Substitutions in a minibinder against a Malvaceae bZIP protein

The target was a bZIP domain-containing protein from the mallow family, Malvaceae, or possibly one domain of it. The binding site lay along a helical surface of mixed hydrophobic and polar side chains.

Target sequence: MQATRRNFKLAVAARMQYRTSQRQNQQKRRLRSVNSRMKRLRVEMKEITAEQREIKEGQRQVREKFEAIELHCEELRKETMLITQQSAKTQIRLALMFQILKARQNQELDKAAIITHALREVVAREEQELGASKK

Starting 75-residue minibinder: SMTPQEEEDLRRTKKILRLMKKAMKVIKRIEKGAKAYAENKGGPEADKIVKELRKLREELQKLFKEAYENLMKLN

A model of the two together, with the target as the first chain:
């Protein structure tokens, strides 16, 4: 009788010890898993912060480039307008020169002389404008 | 009656005026493109177009000067 009771107490004690050890092992695995997730989260947060800084710096650089582009576009617009005005003047000169040639071809020398005088006046005026613009 | 020099000057002037007429057609096409491009954004292609226009304008000025001087000699 006493040996049977002693054996039962030993079996209960061994089972309780086994269950406690299993509970401790499960708790250690949960802590490692939480620690791993926390480490990954910290890395991800650092990466997001670095990306936000890079985005802000890129936005600043883009803004500076747009400001330079806007200034350059205004210069191009001004130069294109000046070239267009020069083209209109050249078209007028060219038309007068063709009219002189046509008048001579038709033996209309009085007409050619009138157009020649008009062309000289146009050229003289435009050269005065060019000289004033350079100074 | 025209002298041989005056006949040569007239022939050369006609040739120059025809070349200038062709160049003005090219220039007008390029100006339309440059204006549209400058109104929409500008950039490297607009720079290239404006530089091309400057070169063509300089060549036209040289051609005009020669043709003008020849034509003024003839009245």
């Amino acid at each position: 009788m006493q040996a049977t009771r002693r054996n039962f107490k030993l079996a209960v004690a061994a089972r309780m010890q086994y269950r406690t050890s299993q509970r401790q092992n499960q708790q250690k695995r949960r802590l490692r898993s939480v620690n791993s997730r926390m480490k990954r989260l910290r890395v991800e947060m650092k990466e997001i912060t670095a990306e936000q800084r890079e985005i802000k710096e890129g936005q600043r650089q883009v803004r500076e480039k747009f400001e330079a582009i806007e200034l350059h576009c205004e210069e191009l617009r001004k130069e294109t307008m000046l070239i267009t005005q020069q083209s209109a003047k050249t078209q007028i000169r060219l038309a007068l020169m063709f009219q002189i040639l046509k008048a001579r071809q038709n033996q209309e020398l009085d007409k050619a002389a009138i157009i020649t005088h008009a062309l000289r006046e146009v050229v003289a005026r435009e050269e005065q404008e060019l000289g004033a613009s350079k100074k | 009656s025209m002298t041989p020099q005056e006949e040569e000057d007239l022939r050369r002037t006609k040739k120059i005026l025809r070349l200038m007429k062709k160049a003005m057609k090219v220039i007008k096409r390029i100006e339309k493109g440059a204006k549209a491009y400058a109104e929409n954004k500008g950039g490297p292609e607009a720079d290239k177009i404006v530089k091309e226009l400057r070169k063509l304008r300089e060549e036209l000025q040289k051609l005009f000067k020669e043709a003008y001087e020849n034509l003024m000699k003839l009245n």

The binder began with two helices against the site. The first covered a hydrophobic patch formed by target Leu94, Met97, Phe98 and Leu101. The second ran from target His72 and Leu76, past Ile83 and Met97, to Leu119 and Val123. All structures and binding changes were computed predictions, not laboratory measurements. Each mutant was made from and compared with the baseline, the best design up to that point, and only a substitution that improved on it was kept.

Lys14Tyr, in the binder's first helix, was predicted to leave binding about the same. The lysine had only grazed target Leu101, whereas the tyrosine ring rested against both Phe98 and Leu101, and binder Glu31 picked up a contact with target Thr84. An aromatic ring is a reasonable match for that patch, but the added contact brought no evident benefit.

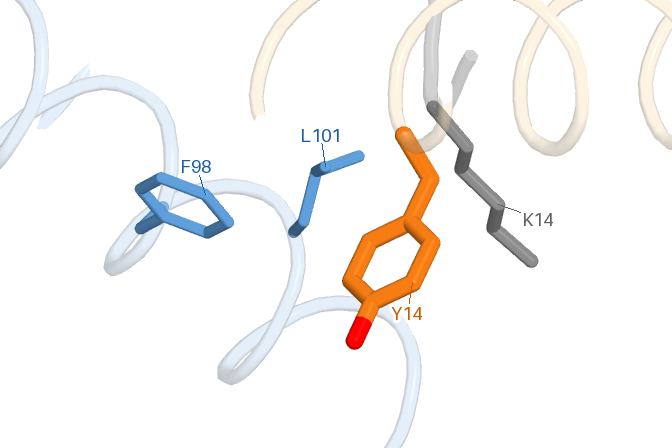
Lys14Tyr, with the old side chain in gray, the new one in orange, and target Phe98 and Leu101 in blue. Only one of the repeated predictions is pictured each time, with dashes for its possible hydrogen bonds; a bond that most other predictions lack is treated as absent in the text.

Ser1Met, at the binder's N-terminus, was not expected to alter affinity. The serine had no consistent contact with the target, and the methionine could not be placed reliably.

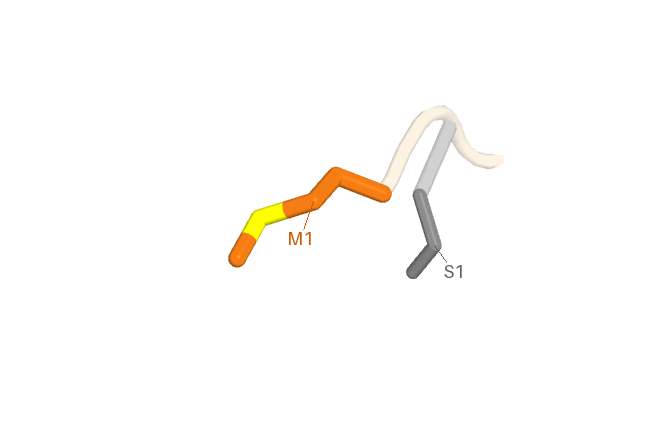
Ser1Met, with no target residue close enough to be drawn.

Leu53Phe, in the second helix, made little difference to predicted binding. Both side chains lay against target Ile83. Nearby, binder Glu31 moved its hydrogen bond from target Ser87 to Thr84, and binder Val50 lost contact with target Leu76. The larger hydrophobic side chain seemed to be accommodated by local adjustments, with no net gain.

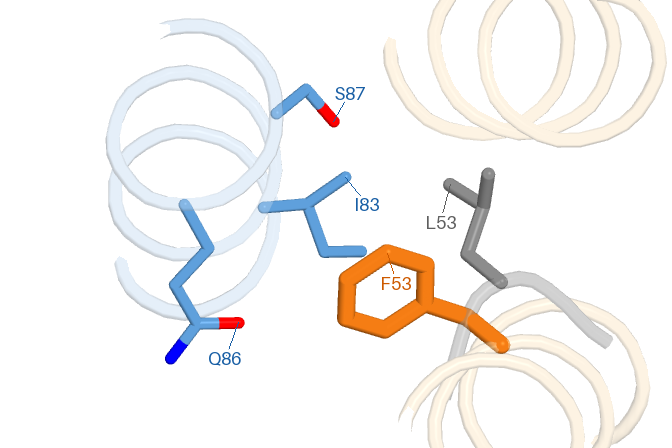
Leu53Phe beside target Ile83, Gln86 and Ser87.

Arg54Lys, one position further along, left the expected affinity essentially unchanged. The arginine had formed a salt bridge with target Glu79, while the shorter lysine only brushed Glu79 and Ile83. Either the retained positive charge was enough or the bridge contributed little.

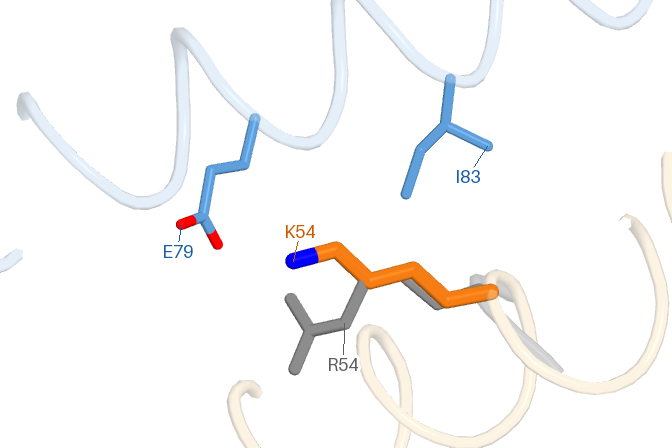
Arg54Lys with target Glu79 and Ile83.

Gln61Asp, also in the second helix, was predicted to improve binding, and this mutant became the baseline. Neither the glutamine nor the aspartate made lasting contact with the target. Elsewhere, binder Glu31 settled against target Thr84 and binder Arg57 against target Ile83. The new negative charge, one helical turn from Arg57, may have helped to orient that side chain, but the contacts gave no direct explanation.

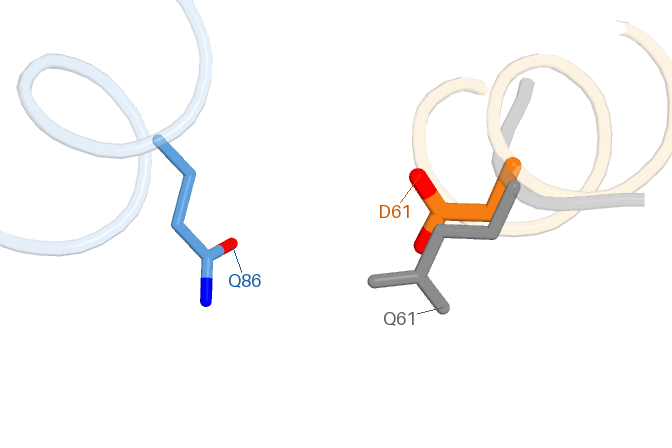
Gln61Asp near target Gln86.

Arg57Leu, made in the second helix of this new baseline, was predicted to bind about equally well. The leucine kept the arginine's contacts with target Ile83 and Gln86 but could not make its hydrogen bond to Thr90. The binder also shifted on the target. Its Asp9 formed a salt bridge with target Arg104, and its Met20 reached target Met97 and Phe98, while its Leu17 left target Leu94 and Met97 and its Lys21 left target Phe98. The gains and losses apparently balanced, and Arg57 stayed.

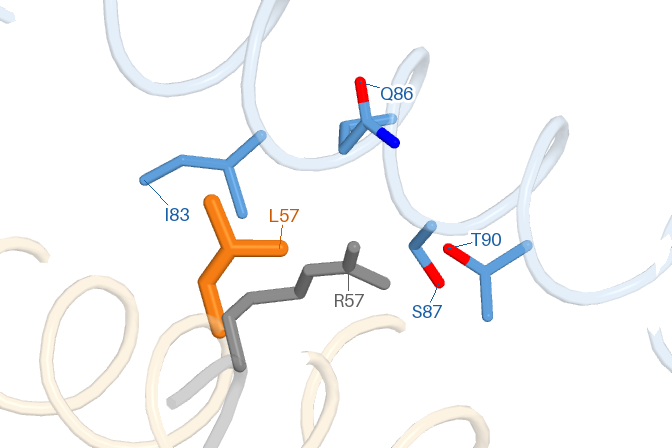
Arg57Leu alongside target Ile83, Gln86, Ser87 and Thr90.

Lys41Leu, in the loop between the binder's helices, was expected to reduce affinity. The lysine had skimmed target Ile69 and Cys73, and the leucine made similarly marginal contact with those residues and Glu70. So small a difference did not explain the loss, though a hydrophobic side chain with little to bury against may suit a loop less well than a charged one.

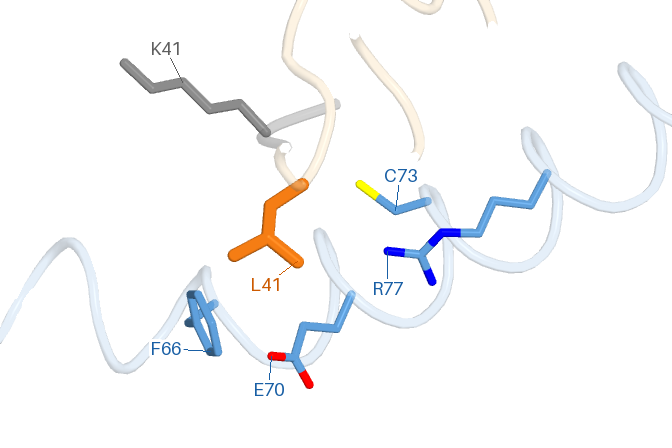
Lys41Leu with target Phe66, Glu70, Cys73 and Arg77.

Glu7Lys, early in the first helix, had no appreciable effect on predicted binding. Neither side chain engaged the target in a sustained way, which probably explained why reversing the charge mattered so little.

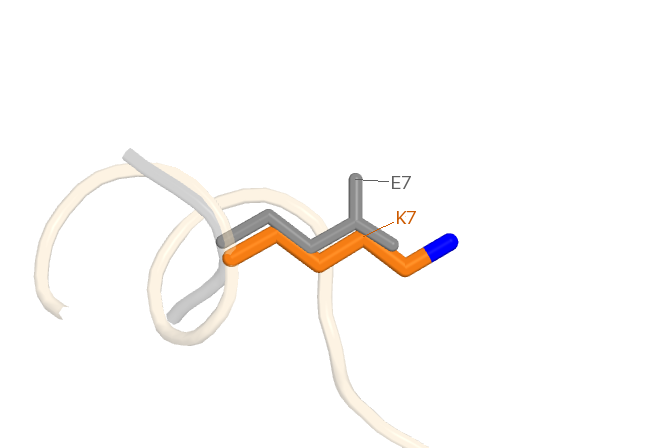
Glu7Lys, with no target residue within drawing range.

Ala38Glu, near the end of the first helix, was expected to enhance affinity greatly, and it joined Gln61Asp in the baseline. The alanine had sat against target Leu76 and Arg77, but the glutamate had no stable target partner, and the binder moved to a different position. Binder Asp9 gained a salt bridge with target Arg104, and binder Met20 gained contacts with target Met97 and Phe98. Binder Leu17 came away from target Leu94 and Met97, and binder Lys21 from target Phe98.

A longer, charged side chain may not have fitted where the alanine had been, and so may have favored another seating of the whole binder. However, the same exchanges had accompanied Arg57Leu without benefit, so they could not by themselves account for the gain.

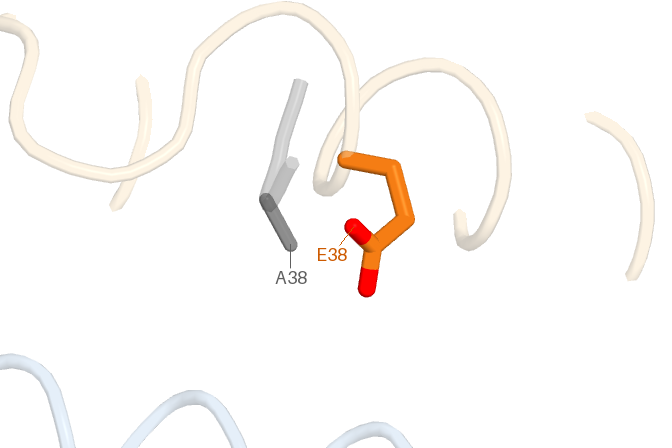
Ala38Glu, with the old binder laid onto the new pose and no target residue near enough to be drawn.

Leu60Phe, in the middle of the second helix, was predicted to impair binding severely. The leucine had nestled against target Ser87 and Thr90, whereas the phenylalanine met Thr90 and Leu94. Binder Glu31 gained a hydrogen bond to target Gln91, but binder Ile30, Leu53 and Arg57 lost their respective contacts with target Ser87, Thr80 and Ile83. Losses on both binder helices suggested that the rigid ring was too bulky for this spot and wedged the neighboring surfaces apart.

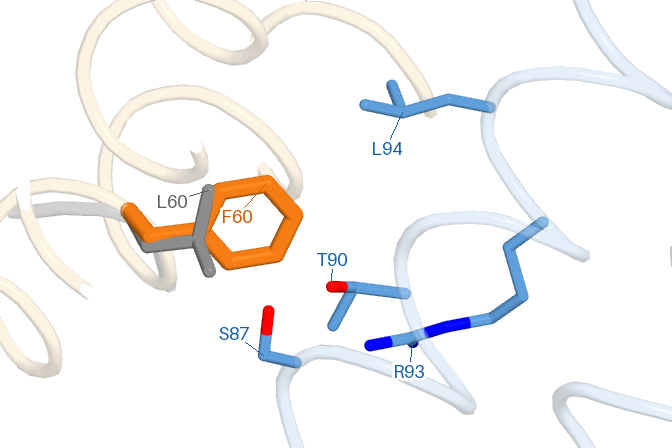
Leu60Phe among target Ser87, Thr90, Arg93 and Leu94.

Met20Ala, in the first helix, was expected to leave affinity much as it was. The methionine had spanned target Leu94, Met97 and Phe98, and the alanine reached only Phe98. Binder Ala67 and Tyr68 both came into contact with target Met97, so the second helix may have compensated for the smaller side chain.

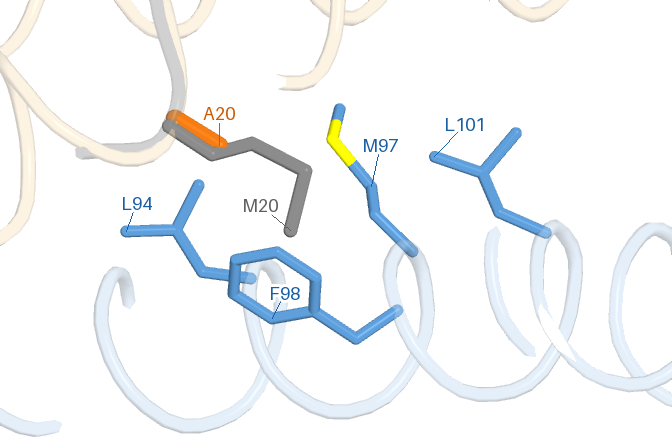
Met20Ala facing target Leu94, Met97, Phe98 and Leu101.

Asp9Asn, toward the start of the same helix, was predicted to be neutral for binding. The uncharged amide replaced the salt bridge to target Arg104 with a glancing contact. Binder Asn75 gained a backbone hydrogen bond with that arginine and lost its hydrogen bond to target Thr116. The bridge therefore appeared dispensable, a further reason not to credit it with the effect of Ala38Glu.

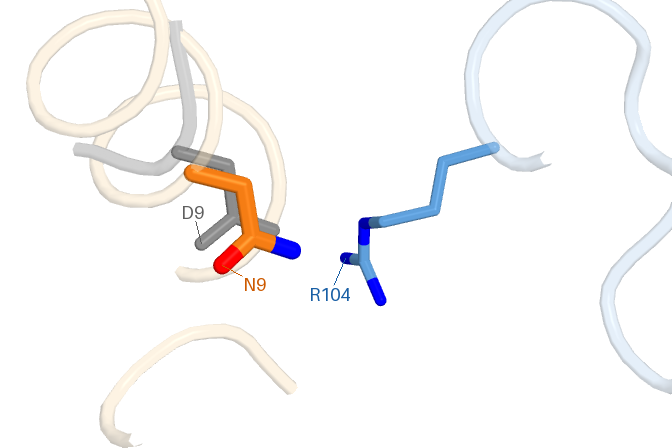
Asp9Asn next to target Arg104.

Leu71Trp, late in the second helix, was predicted to impair binding. The leucine had fitted against target Met97, Ile100 and Leu101. The tryptophan kept Met97 and Ile100 but gave up Leu101 and extended to Thr116 and Leu119. Binder Met72 lost contact with target Thr116, and target Arg104 lost both its packing with binder Leu74 and its salt bridge with binder Asp9. The large indole probably crowded this end of the interface, even though its hydrophobic character suited the surroundings.

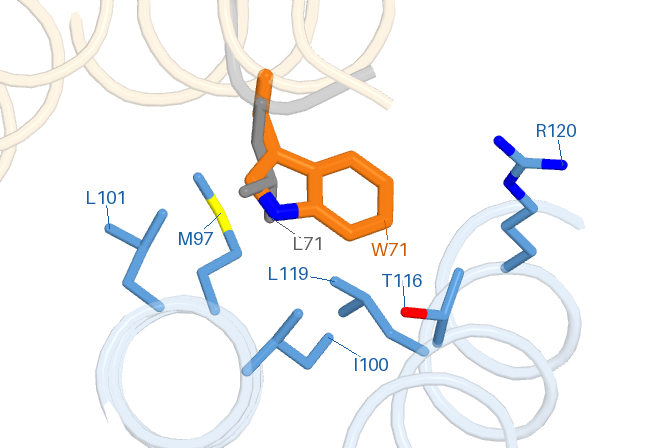
Leu71Trp surrounded by target Met97, Ile100, Leu101, Thr116, Leu119 and Arg120.

Leu74Gln, at the end of the second helix, produced no real change in expected affinity. Where the leucine had leaned on target Arg104, the glutamine formed a hydrogen bond to it. The salt bridge from binder Asp9 to that arginine disappeared, as did the hydrogen bond from binder Asn75 to target Thr116. This edge position seemed to accept either nonpolar or polar contact.

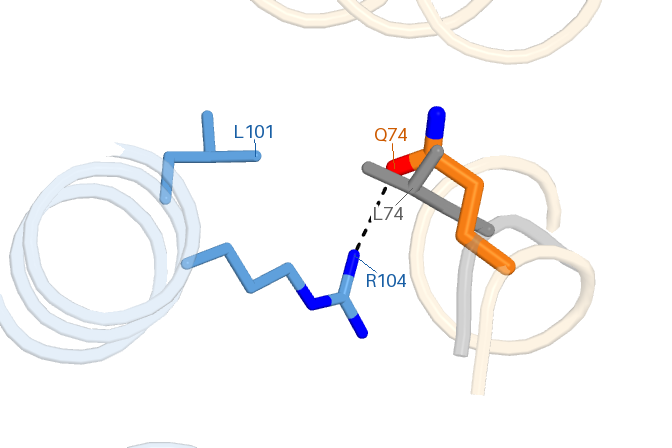
Leu74Gln with target Leu101 and Arg104.

Thr13Ser, in the first helix, was predicted to bind on a par with the baseline. Both side chains made only faint contact with target Leu101, so the deleted methyl group had presumably contributed little.

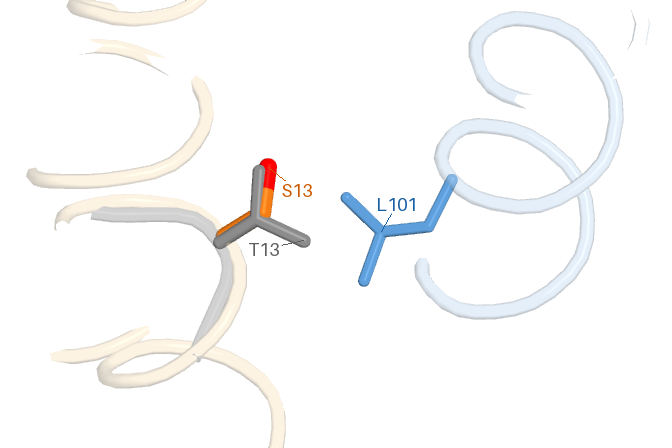
Thr13Ser near target Leu101.

Tyr37Glu, adjacent to binder Glu38, was expected to reduce affinity. The tyrosine had lain across target Leu76, Arg77 and Thr80 and hydrogen bonded to the backbone of Cys73 and Arg77. The glutamate held none of these contacts, and the binder shifted toward its earlier contact pattern. Its Leu17 returned to target Leu94 and Met97 and its Met24 to target Ser87, while its Met20 left target Met97 and Phe98 and the Asp9 salt bridge broke. By combining a flat ring with hydrogen bonding, the tyrosine had probably anchored the newer arrangement.

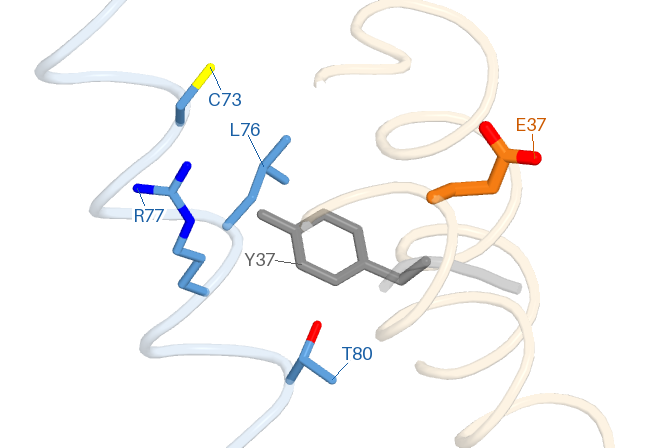
Tyr37Glu opposite target Cys73, Leu76, Arg77 and Thr80.

Leu53Tyr, in the second helix, was predicted to impair binding by a wide margin. The leucine, which in this baseline rested on target Thr80, gave way to a ring that touched Thr80 and Ile83 and hydrogen bonded to Thr84. Further away, binder Leu71 lost contact with target Leu101. These changes did not readily explain so large a drop. Phenylalanine had been tolerated here, but before the binder shifted, so the cost could have come from burying the hydroxyl group, from tighter space in the newer arrangement, or from both.

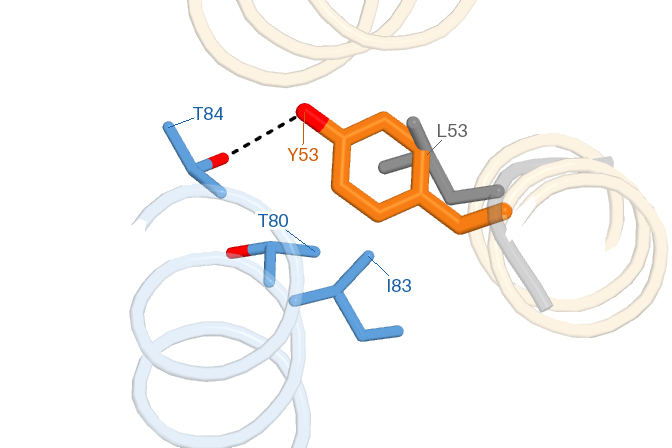
Leu53Tyr beside target Thr80, Ile83 and Thr84.

The best design overall carried Ala38Glu and Gln61Asp. It was predicted to bind far better than the starting minibinder, and its interface was modelled with confidence.

Final sequence: SMTPQEEEDLRRTKKILRLMKKAMKVIKRIEKGAKAYEENKGGPEADKIVKELRKLREELDKLFKEAYENLMKLN

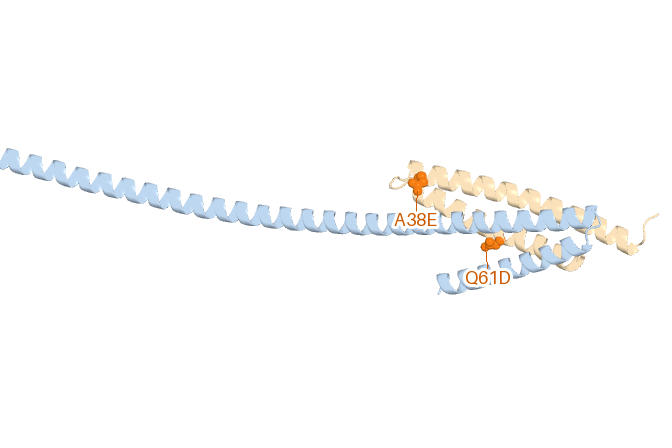
The final complex, with the target in pale blue, the binder in pale orange, and the substituted Glu38 and Asp61 side chains as orange spheres.

Taken together, the predictions favored a long, closely fitted and largely hydrophobic interface. At one end they preferred tyrosine to glutamate at binder position 37, against target Leu76, Arg77 and Thr80. Along the second helix they favored medium-sized aliphatic side chains, with Leu53 on target Thr80, Leu60 on target Ser87 and Thr90, and Leu71 on target Met97, Ile100 and Leu101. Binder Leu17 and Met20 covered the patch around target Phe98, where alanine also sufficed at position 20. The aromatic binder residues Phe64 and Tyr68 reached target Val123 and its neighbors, although neither was varied.

The predictions also favored the acidic Glu38 and Asp61 on the binder, which appeared to act indirectly, while the salt bridges to target Glu79 and Arg104 could each be given up at little computed cost. The changes to avoid in the binder were removing the Tyr37 anchor, placing leucine at loop position 41, and enlarging the leucines of the final interface to tyrosine at 53, phenylalanine at 60 or tryptophan at 71, even where the ring reached more of the target.